# Design review: an antibody Fv against a Mg chelatase-related protein

The starting design is an antibody Fv modelled against a Mg chelatase-related protein C-terminal domain-containing protein from unclassified Cyanobacteriota. All structures and binding effects described here are computed, not measured.

Target, possibly one domain of the protein: MIEFPLPTAAARQTLWQQAIPADLNLDRQVRWARLAKLPLSGGEIMALAQTAIALAQQSDPPLLTLAHLKQSLALHQPGLAWPSQRKPPPHP

Starting design: VH: QVQLVESGGGVVQPGGSLRLSCAASGFTLSSSAMHWVRQVPGKGLEWVAIIYASGTRKYYADSVQGRFTISRDNSKKTLFLRMNSLRAEDTAVYYCAKQSSYNQRLEYWGQGTLVTVSS VL: DIQMTQSPSTLSASVGDRVTITCRASQGIAGRTAWYQQKPGKAPKLLIYKASTLQSGVPSRFSGSGSGTEFTLTITSLQPEDFATYYCQQYQGDYTFGQGTKVEIK

Predicted structure:
Amino acid sequence: MIEFPLPTAAARQTLWQQAIPADLNLDRQVRWARLAKLPLSGGEIMALAQTAIALAQQSDPPLLTLAHLKQSLALHQPGLAWPSQRKPPPHP
Amino acid sequence: QVQLVESGGGVVQPGGSLRLSCAASGFTLSSSAMHWVRQVPGKGLEWVAIIYASGTRKYYADSVQGRFTISRDNSKKTLFLRMNSLRAEDTAVYYCAKQSSYNQRLEYWGQGTLVTVSS
Amino acid sequence: DIQMTQSPSTLSASVGDRVTITCRASQGIAGRTAWYQQKPGKAPKLLIYKASTLQSGVPSRFSGSGSGTEFTLTITSLQPEDFATYYCQQYQGDYTFGQGTKVEIK
């Protein structure tokens, strides 16, 4: 089997942004740059996104959360760890 | 008709506190994400805070994190912004805004209330 | 943070003119942008969301377009009531506004 190179982090960010419908509300903790750190193919991103979207639709109103994305990752890529936390906000 | 009316603005000294109110009508407050957005007079808009429909998911701009608290009282149909440790740079008109149920657009805005922080 | 850079800062136009305001995002936002109108002493009013979708009750002379990093608001026949400041906004996970474009009518 020939293994294709993964999309770059920038390309993965674009794929995530396109995979999530513009009509779906996002929890502010959902950060595209953080999702882009996951070393996934385009097909894997689409599959994870579809499962996360389905989970988000169970809320009323629908809301895509970090927990939905973590649940989807665990289902589709059980050996892959969630990326590290974002830097803390600057002090006031 | 959806209506948002802010109140509680005024003049306060640096280090002081204020609580802003936003009276909401024409929609179900408990089913909506709500925002505070501020505008320094003569300047542009700056997002401040969000509270999601759950009431437990809340986020703040870095500039106000740890000093401001967004909350709501569904029975009084009122959104709040408690502002502590106020600074001169917090001087602005504060708007409450209702987010759409379908995406993150800010579809309805109140008229704003002015907060002036000066010594 | 995603920066939104608006241009021009100010423009002057006559009634009936076609007016275009541009907003550039510092990175791709997949069309997650909105446009607001603000008249002096008034709250902002939503005009456009999803880059090109017209909010209910907004006159059809307003339109939005763009993708990737560049977005435009167009007014096809400027009316006297269109004197205002216009803001773009991105809503891709956080909320950032452009600096505003003041439209002056003579």

Numbering runs sequentially along each chain, without an antibody scheme. The Fv sits over the target loop from I20 to R31. Heavy-chain CDR-H2 covers target L26 to Q29 and reaches a second loop around P61 and L63, while CDR-H3 meets target D23 to N25. The light chain contacts target Q13, Q17 and W32 in the flanking helices and forms salt bridges with target D23 and R31. Each round mutates the parent, the best design so far.

## Round 1: heavy-chain Y52D/Y59L

Heavy-chain Y52 hydrogen-bonds to the backbone of target L26 and R28 and rests against L26, D27 and L63. Heavy-chain Y59 hydrogen-bonds to target D27 and lies along D27 to Q29. Computed binding goes down sharply with Y52D/Y59L, and no reliable pose emerges. Losing both rings probably leaves the loop poorly supported.

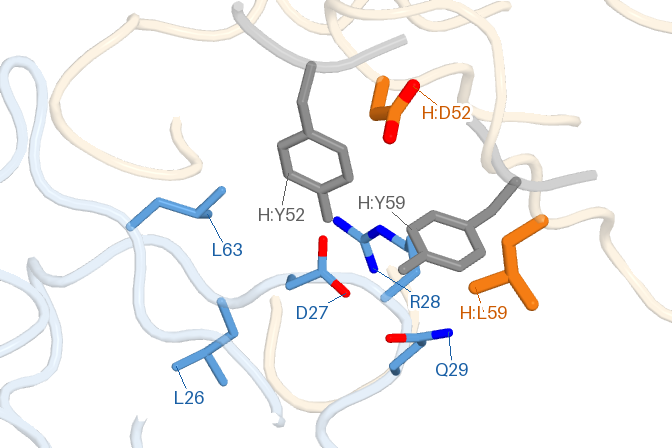
Heavy-chain Y52D/Y59L beside target L26 to Q29 and L63, with old side chains gray, new ones orange and target residues blue. These views use one predicted model apiece and draw its polar contacts as dashes; the text counts only contacts that most of the models share.

## Round 2: heavy-chain Y52R, light-chain R32G

Both original residues bond to target backbone: heavy-chain Y52 at L26 and R28, light-chain R32 at Q17 and I20. The pair is predicted to destabilize the complex severely. The Fv cannot be placed confidently, perhaps because both chains lose an anchor.

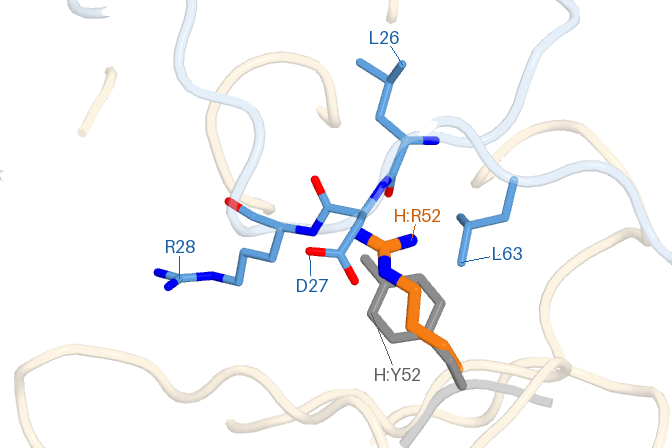
Heavy-chain Y52R, overlaid on the parent's pose, near target L26 to R28 and L63.

## Round 3: heavy-chain S31Y/Y59R

Heavy-chain S31 only grazes target P61, whereas Y59 covers target D27 to Q29. Computed binding falls steeply, leaving no trustworthy pose. The lost tyrosine is the likelier cause, though added bulk at position 31 may contribute.

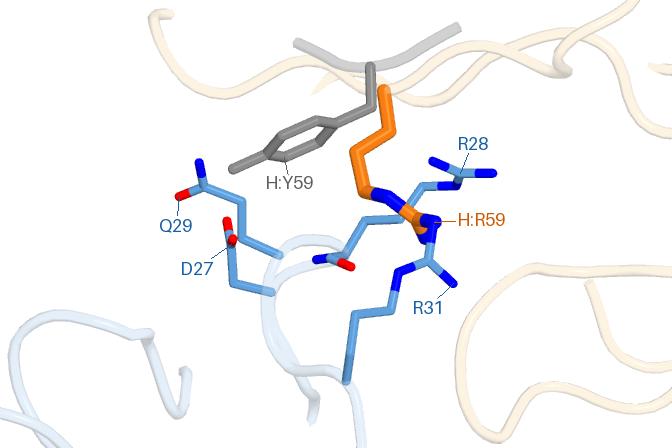
Heavy-chain Y59R, overlaid on the parent's pose, near target D27 to Q29 and R31.

## Round 4: heavy-chain Y52M/Y59R

Methionine and arginine replace the tyrosines covering target L26 to Q29. A large destabilization is predicted, and the pose is uncertain. Flexible side chains probably cannot reproduce a flat ring with a precisely placed hydroxyl.

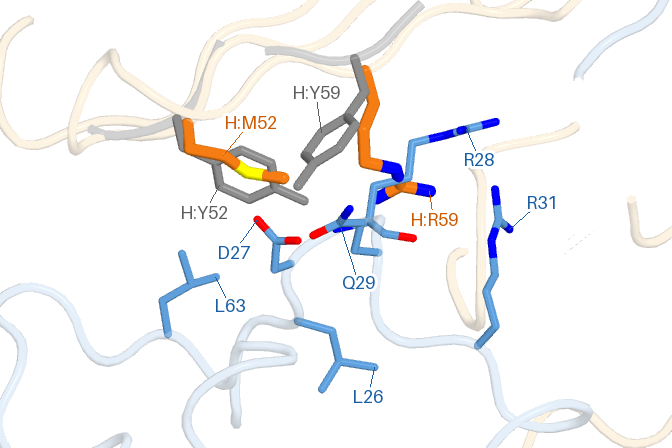
Heavy-chain Y52M/Y59R, overlaid on the parent's pose, along target L26 to Q29.

## Round 5: heavy-chain Y52N/S101R

Heavy-chain Y52 holds target L26 to R28, and the S101 backbone bonds to target N25. Computed binding goes down. Heavy-chain N52 merely brushes target L63, while R101 keeps the backbone bond, forms a salt bridge with target D60 and touches P61. These gains apparently do not repay the missing ring.

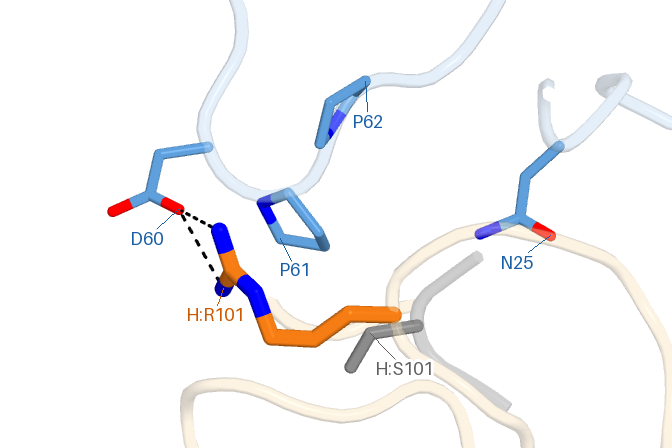
Heavy-chain S101R with target N25 and D60 to P62.

## Round 6: light-chain A30S/R32K

Light-chain A30 rests on target Q17, and R32 bonds to the backbone of target Q17 and I20. The mutations are predicted to destabilize the complex greatly, with no dependable pose. Lysine keeps the charge, so arginine's hydrogen-bonding geometry may matter, although A30S could share the blame.

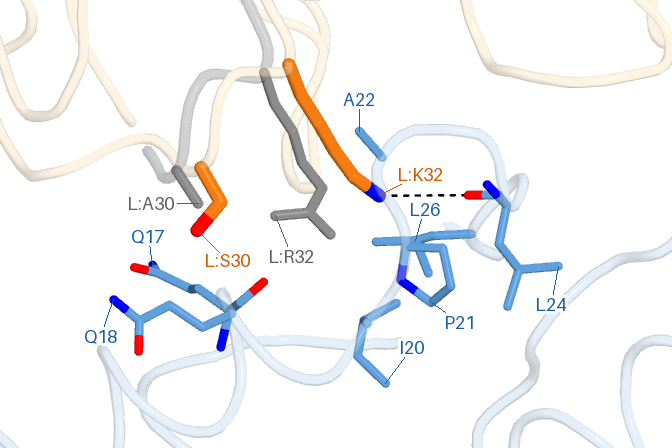
Light-chain A30S/R32K near target Q17, Q18 and I20 to A22.

## Round 7: heavy-chain S100A/N103G

Both residues bond to target N25 through their backbones, and the heavy-chain N103 side chain also bonds to target D23. Computed binding goes up, and this variant becomes the parent.

Both backbone bonds to target N25 persist, and heavy-chain G103 now pairs backbone to backbone with target D23. Heavy-chain Y102 gains contact with target P62, and light-chain R32 and Q92 make new contacts with target W32, while heavy-chain Q99 and Q104 lose bonds to target N25. Glycine may let CDR-H3 settle closer, but neither mutation is tested alone.

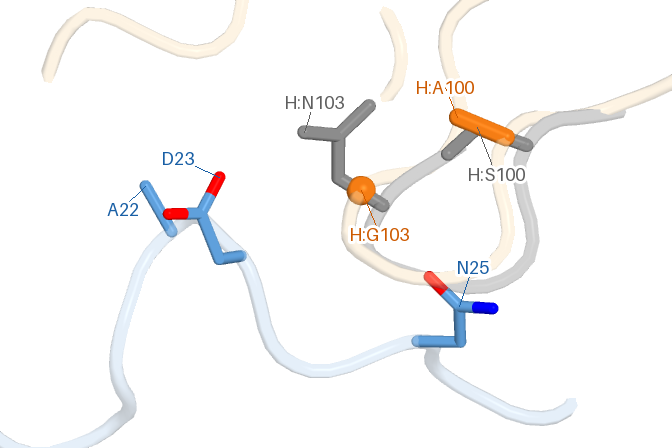
Heavy-chain S100A/N103G with target A22, D23 and N25.

## Round 8: heavy-chain R57A/G103L

Heavy-chain R57 forms a salt bridge with target D27 and touches T65, while G103 bonds to target D23 and N25. Computed binding drops far below the parent's, and no clear pose remains. Lost charge pairing and crowding by leucine are both plausible causes.

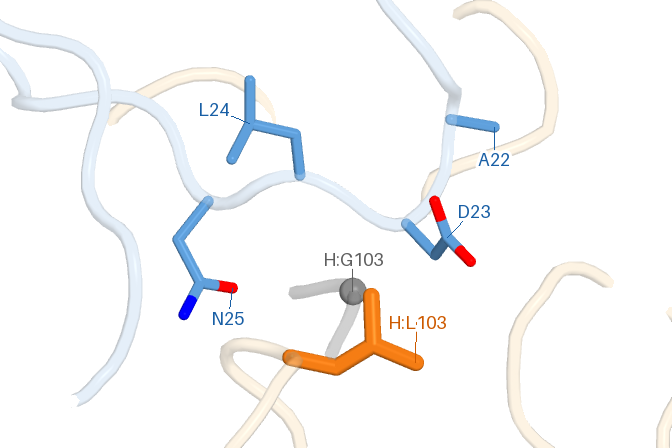
Heavy-chain G103L beside target A22 to N25.

## Round 9: light-chain I29D/Y95F

Neither original residue contacts the target consistently. The pair is predicted to stabilize the complex and is carried forward. Light-chain D29 grazes target Q17, F95 grazes target R28, and light-chain D94 gains a salt bridge with that arginine. Such faint direct contacts suggest an indirect effect, perhaps a repositioning of the light-chain loops.

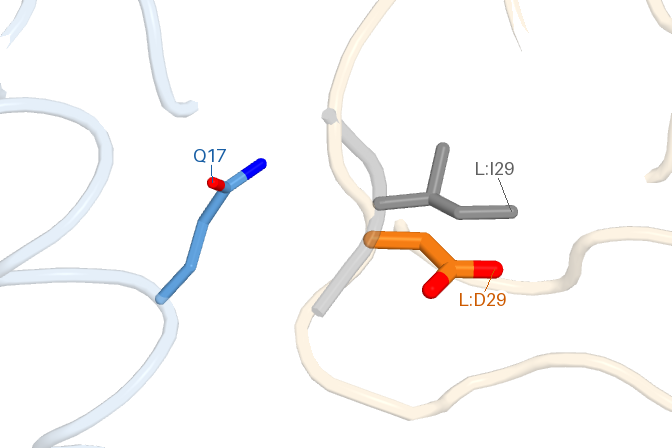
Light-chain I29D near target Q17.

## Round 10: heavy-chain S31R/A53H

In the parent, both residues just reach target P61. Computed binding is essentially unchanged, so the parent stays. Heavy-chain R31 forms a salt bridge with target D60, and heavy-chain H53 and S101 lean on target P61. The cost of desolvating and ordering larger side chains may cancel these gains.

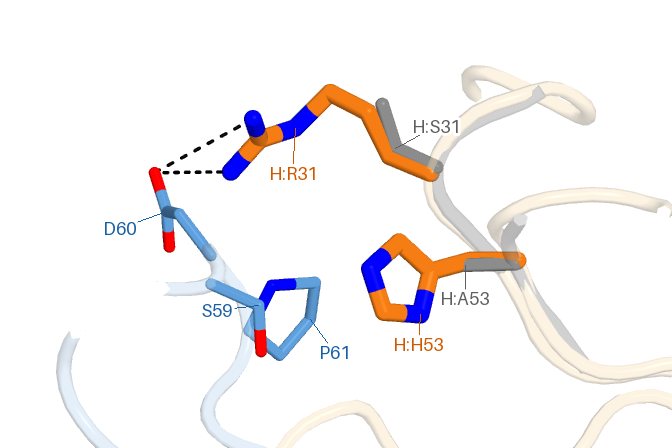
Heavy-chain S31R/A53H with target S59, D60 and P61.

## Round 11: heavy-chain S31R, light-chain G31K

Heavy-chain S31 skims target P61, and light-chain G31 has no steady partner. Predicted stability holds level, and neither mutation is kept. The arginine again pairs with target D60 and the lysine meets target A22, but light-chain A30 leaves target Q17. These peripheral contacts seem to add little.

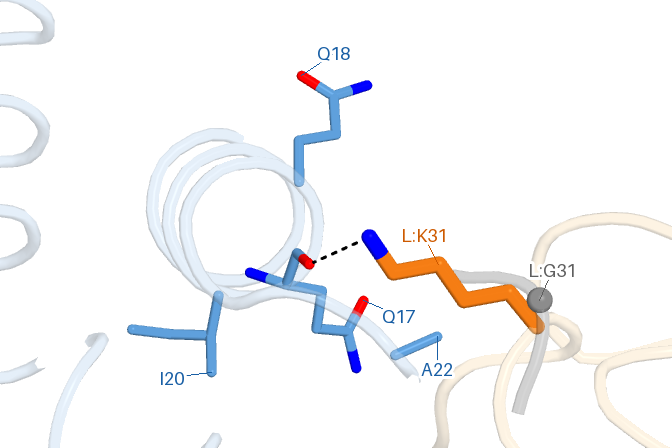
Light-chain G31K near target Q17, Q18, I20 and A22.

## Round 12: heavy-chain Y102R/Q104N

Heavy-chain Y102 rests on target P62, while Q104 lies against target N25 and L26 and bonds to the L26 backbone. The mutations are predicted to destabilize the complex. Heavy-chain R102 shifts to target D23, and N104 keeps the bond but loses the packing. Lost packing probably outweighs new contacts from heavy-chain A53 and Y59.

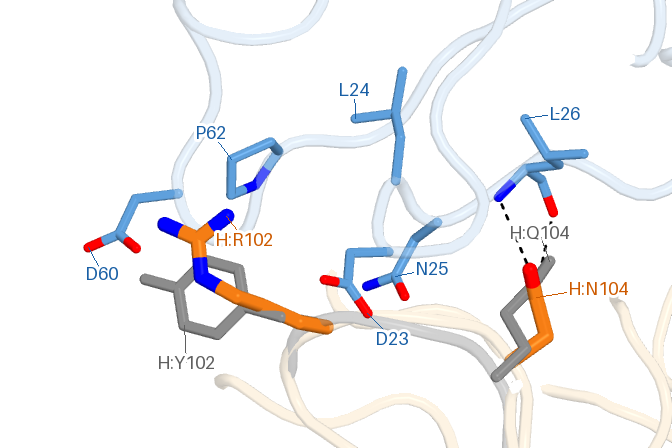
Heavy-chain Y102R/Q104N with target D23 to L26, D60 and P62.

## Round 13: heavy-chain Y52N/A100E

Heavy-chain Y52 spans target L26 to R28 and L63, whereas A100 now only brushes target N25. Computed binding goes down heavily. Heavy-chain N52 holds no steady contact, E100 adds nothing, and light-chain bonds to target Q13 and Q17 disappear. Losing the tyrosine may loosen the whole interface, with the glutamate possibly contributing.

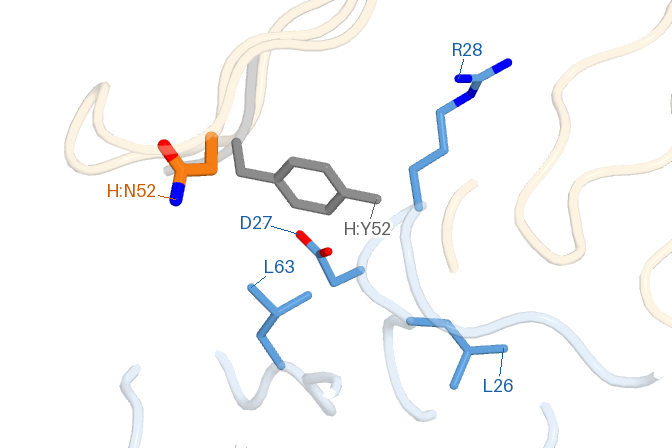
Heavy-chain Y52N near target L26 to R28 and L63.

## Round 14: heavy-chain R57L, light-chain A30V

Heavy-chain R57 pairs with target D27 and touches T65, and light-chain A30 sits on target Q17. Computed binding declines. Leucine still touches target D27 but loses the salt bridge and T65. Valine stays on target Q17, though light-chain R32 trades its bond there for contact with target L26. Either polar loss could explain the decline.

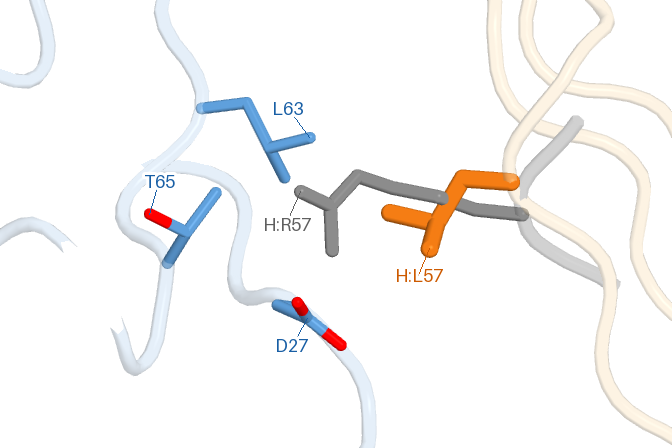
Heavy-chain R57L with target D27, L63 and T65.

## Round 15: heavy-chain Y59R, light-chain R32T

Heavy-chain Y59 lines target D27 to Q29. Light-chain R32 now bonds to the backbone of target Q17, I20 and P21 and touches A22. The prediction is a much less stable complex with no settled pose. Threonine is probably too short to reach that backbone, compounding the loss of the ring.

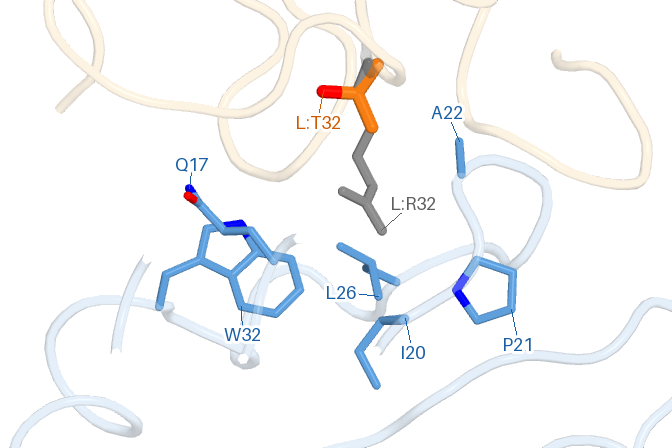
Light-chain R32T, overlaid on the parent's pose, near target Q17 and I20 to A22.

## Round 16: heavy-chain G103R, light-chain F95L

The heavy-chain G103 backbone bonds to target D23 and N25, and light-chain F95 lightly touches target R28. Computed binding plunges, and the pose is unresolved. As in round 8, a large side chain may not fit at position 103, though F95L cannot be excluded.

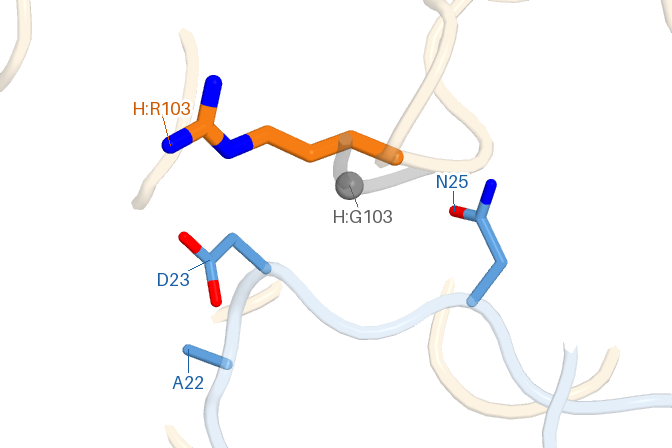
Heavy-chain G103R beside target A22, D23 and N25.

## Round 17: heavy-chain Y102M, light-chain G93L

Heavy-chain Y102 contacts target P62, and the light-chain G93 backbone bonds to target R28. Computed binding stays about level, and the parent is retained. Leucine keeps that bond and nestles among target L26, R28, V30 and W32, while methionine moves to target D23. The new packing may offset losing P62, or both changes may be neutral.

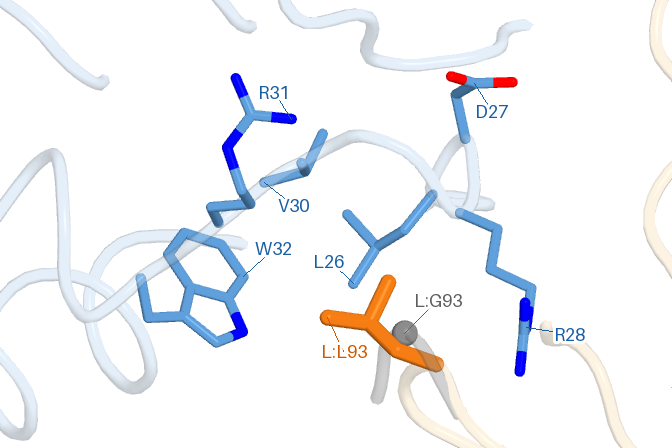
Light-chain G93L among target L26, R28, V30 and W32.

## Round 18: heavy-chain Q104N, light-chain G28D

Heavy-chain Q104 engages target N25 and L26, and the light-chain G28 backbone bonds to target Q17. Together the mutations are predicted to destabilize the complex. Both new residues keep their hydrogen bonds, but heavy-chain N104 and Y52 stop packing against target L26. Light-chain R32 shifts from target Q17 and I20 toward L24 and L26. As in round 12, the shorter amide may fit less well, but it is never isolated.

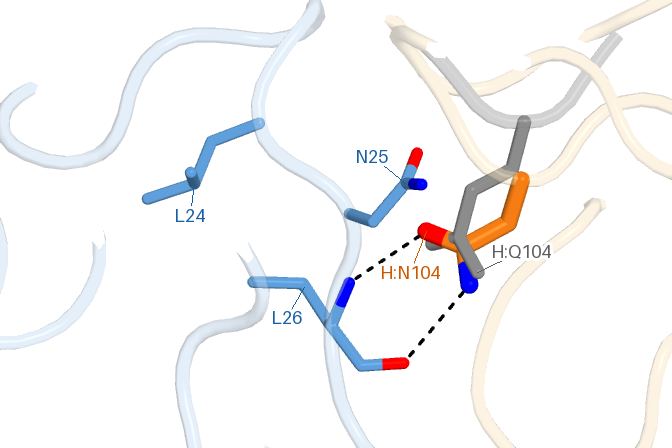
Heavy-chain Q104N with target L24, N25 and L26.

## The resulting design

The best design comes from round 9 and carries heavy-chain S100A/N103G and light-chain I29D/Y95F. Its computed binding is far above the starting design's, and its interface is confidently predicted.

Final design: VH: QVQLVESGGGVVQPGGSLRLSCAASGFTLSSSAMHWVRQVPGKGLEWVAIIYASGTRKYYADSVQGRFTISRDNSKKTLFLRMNSLRAEDTAVYYCAKQASYGQRLEYWGQGTLVTVSS VL: DIQMTQSPSTLSASVGDRVTITCRASQGDAGRTAWYQQKPGKAPKLLIYKASTLQSGVPSRFSGSGSGTEFTLTITSLQPEDFATYYCQQYQGDFTFGQGTKVEIK

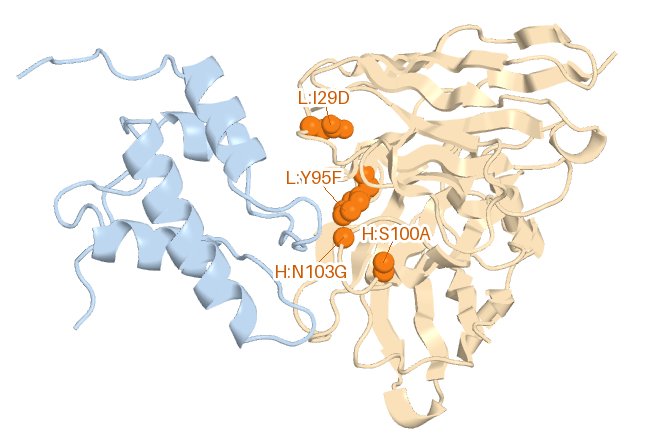
The whole final complex, with the target pale blue, the binder pale orange and side chains that differ from the start as orange spheres.

## What this target wants

The predictions favor a binder that hydrogen-bonds to the target backbone from Q17 to R28 and packs around target L26 and D27. Because every mutation is tested in a pair, preferences at single positions remain inferences.

On the heavy chain, they favor tyrosines at 52 and 59 for packing and hydrogen bonding, arginine at 57 opposite target D27, glycine at 103 close to target D23, and glutamine at 104 to reach target L26. On the light chain, they favor arginine at 32 as a hydrogen-bond donor to the backbone. Heavy-chain A100 and light-chain D29 and F95 are worth keeping as parts of the successful pairs. Light-chain K50, Q92 and D94 complement target D23, Q17/W32 and R28/R31 respectively, but remain untested.

The changes to avoid are replacing either tyrosine or either arginine, adding bulk at heavy-chain 103, and shortening heavy-chain 104, since computed binding goes down in every such variant. Extra contacts with target D60 and P61 bring no net predicted gain in the pairs tried.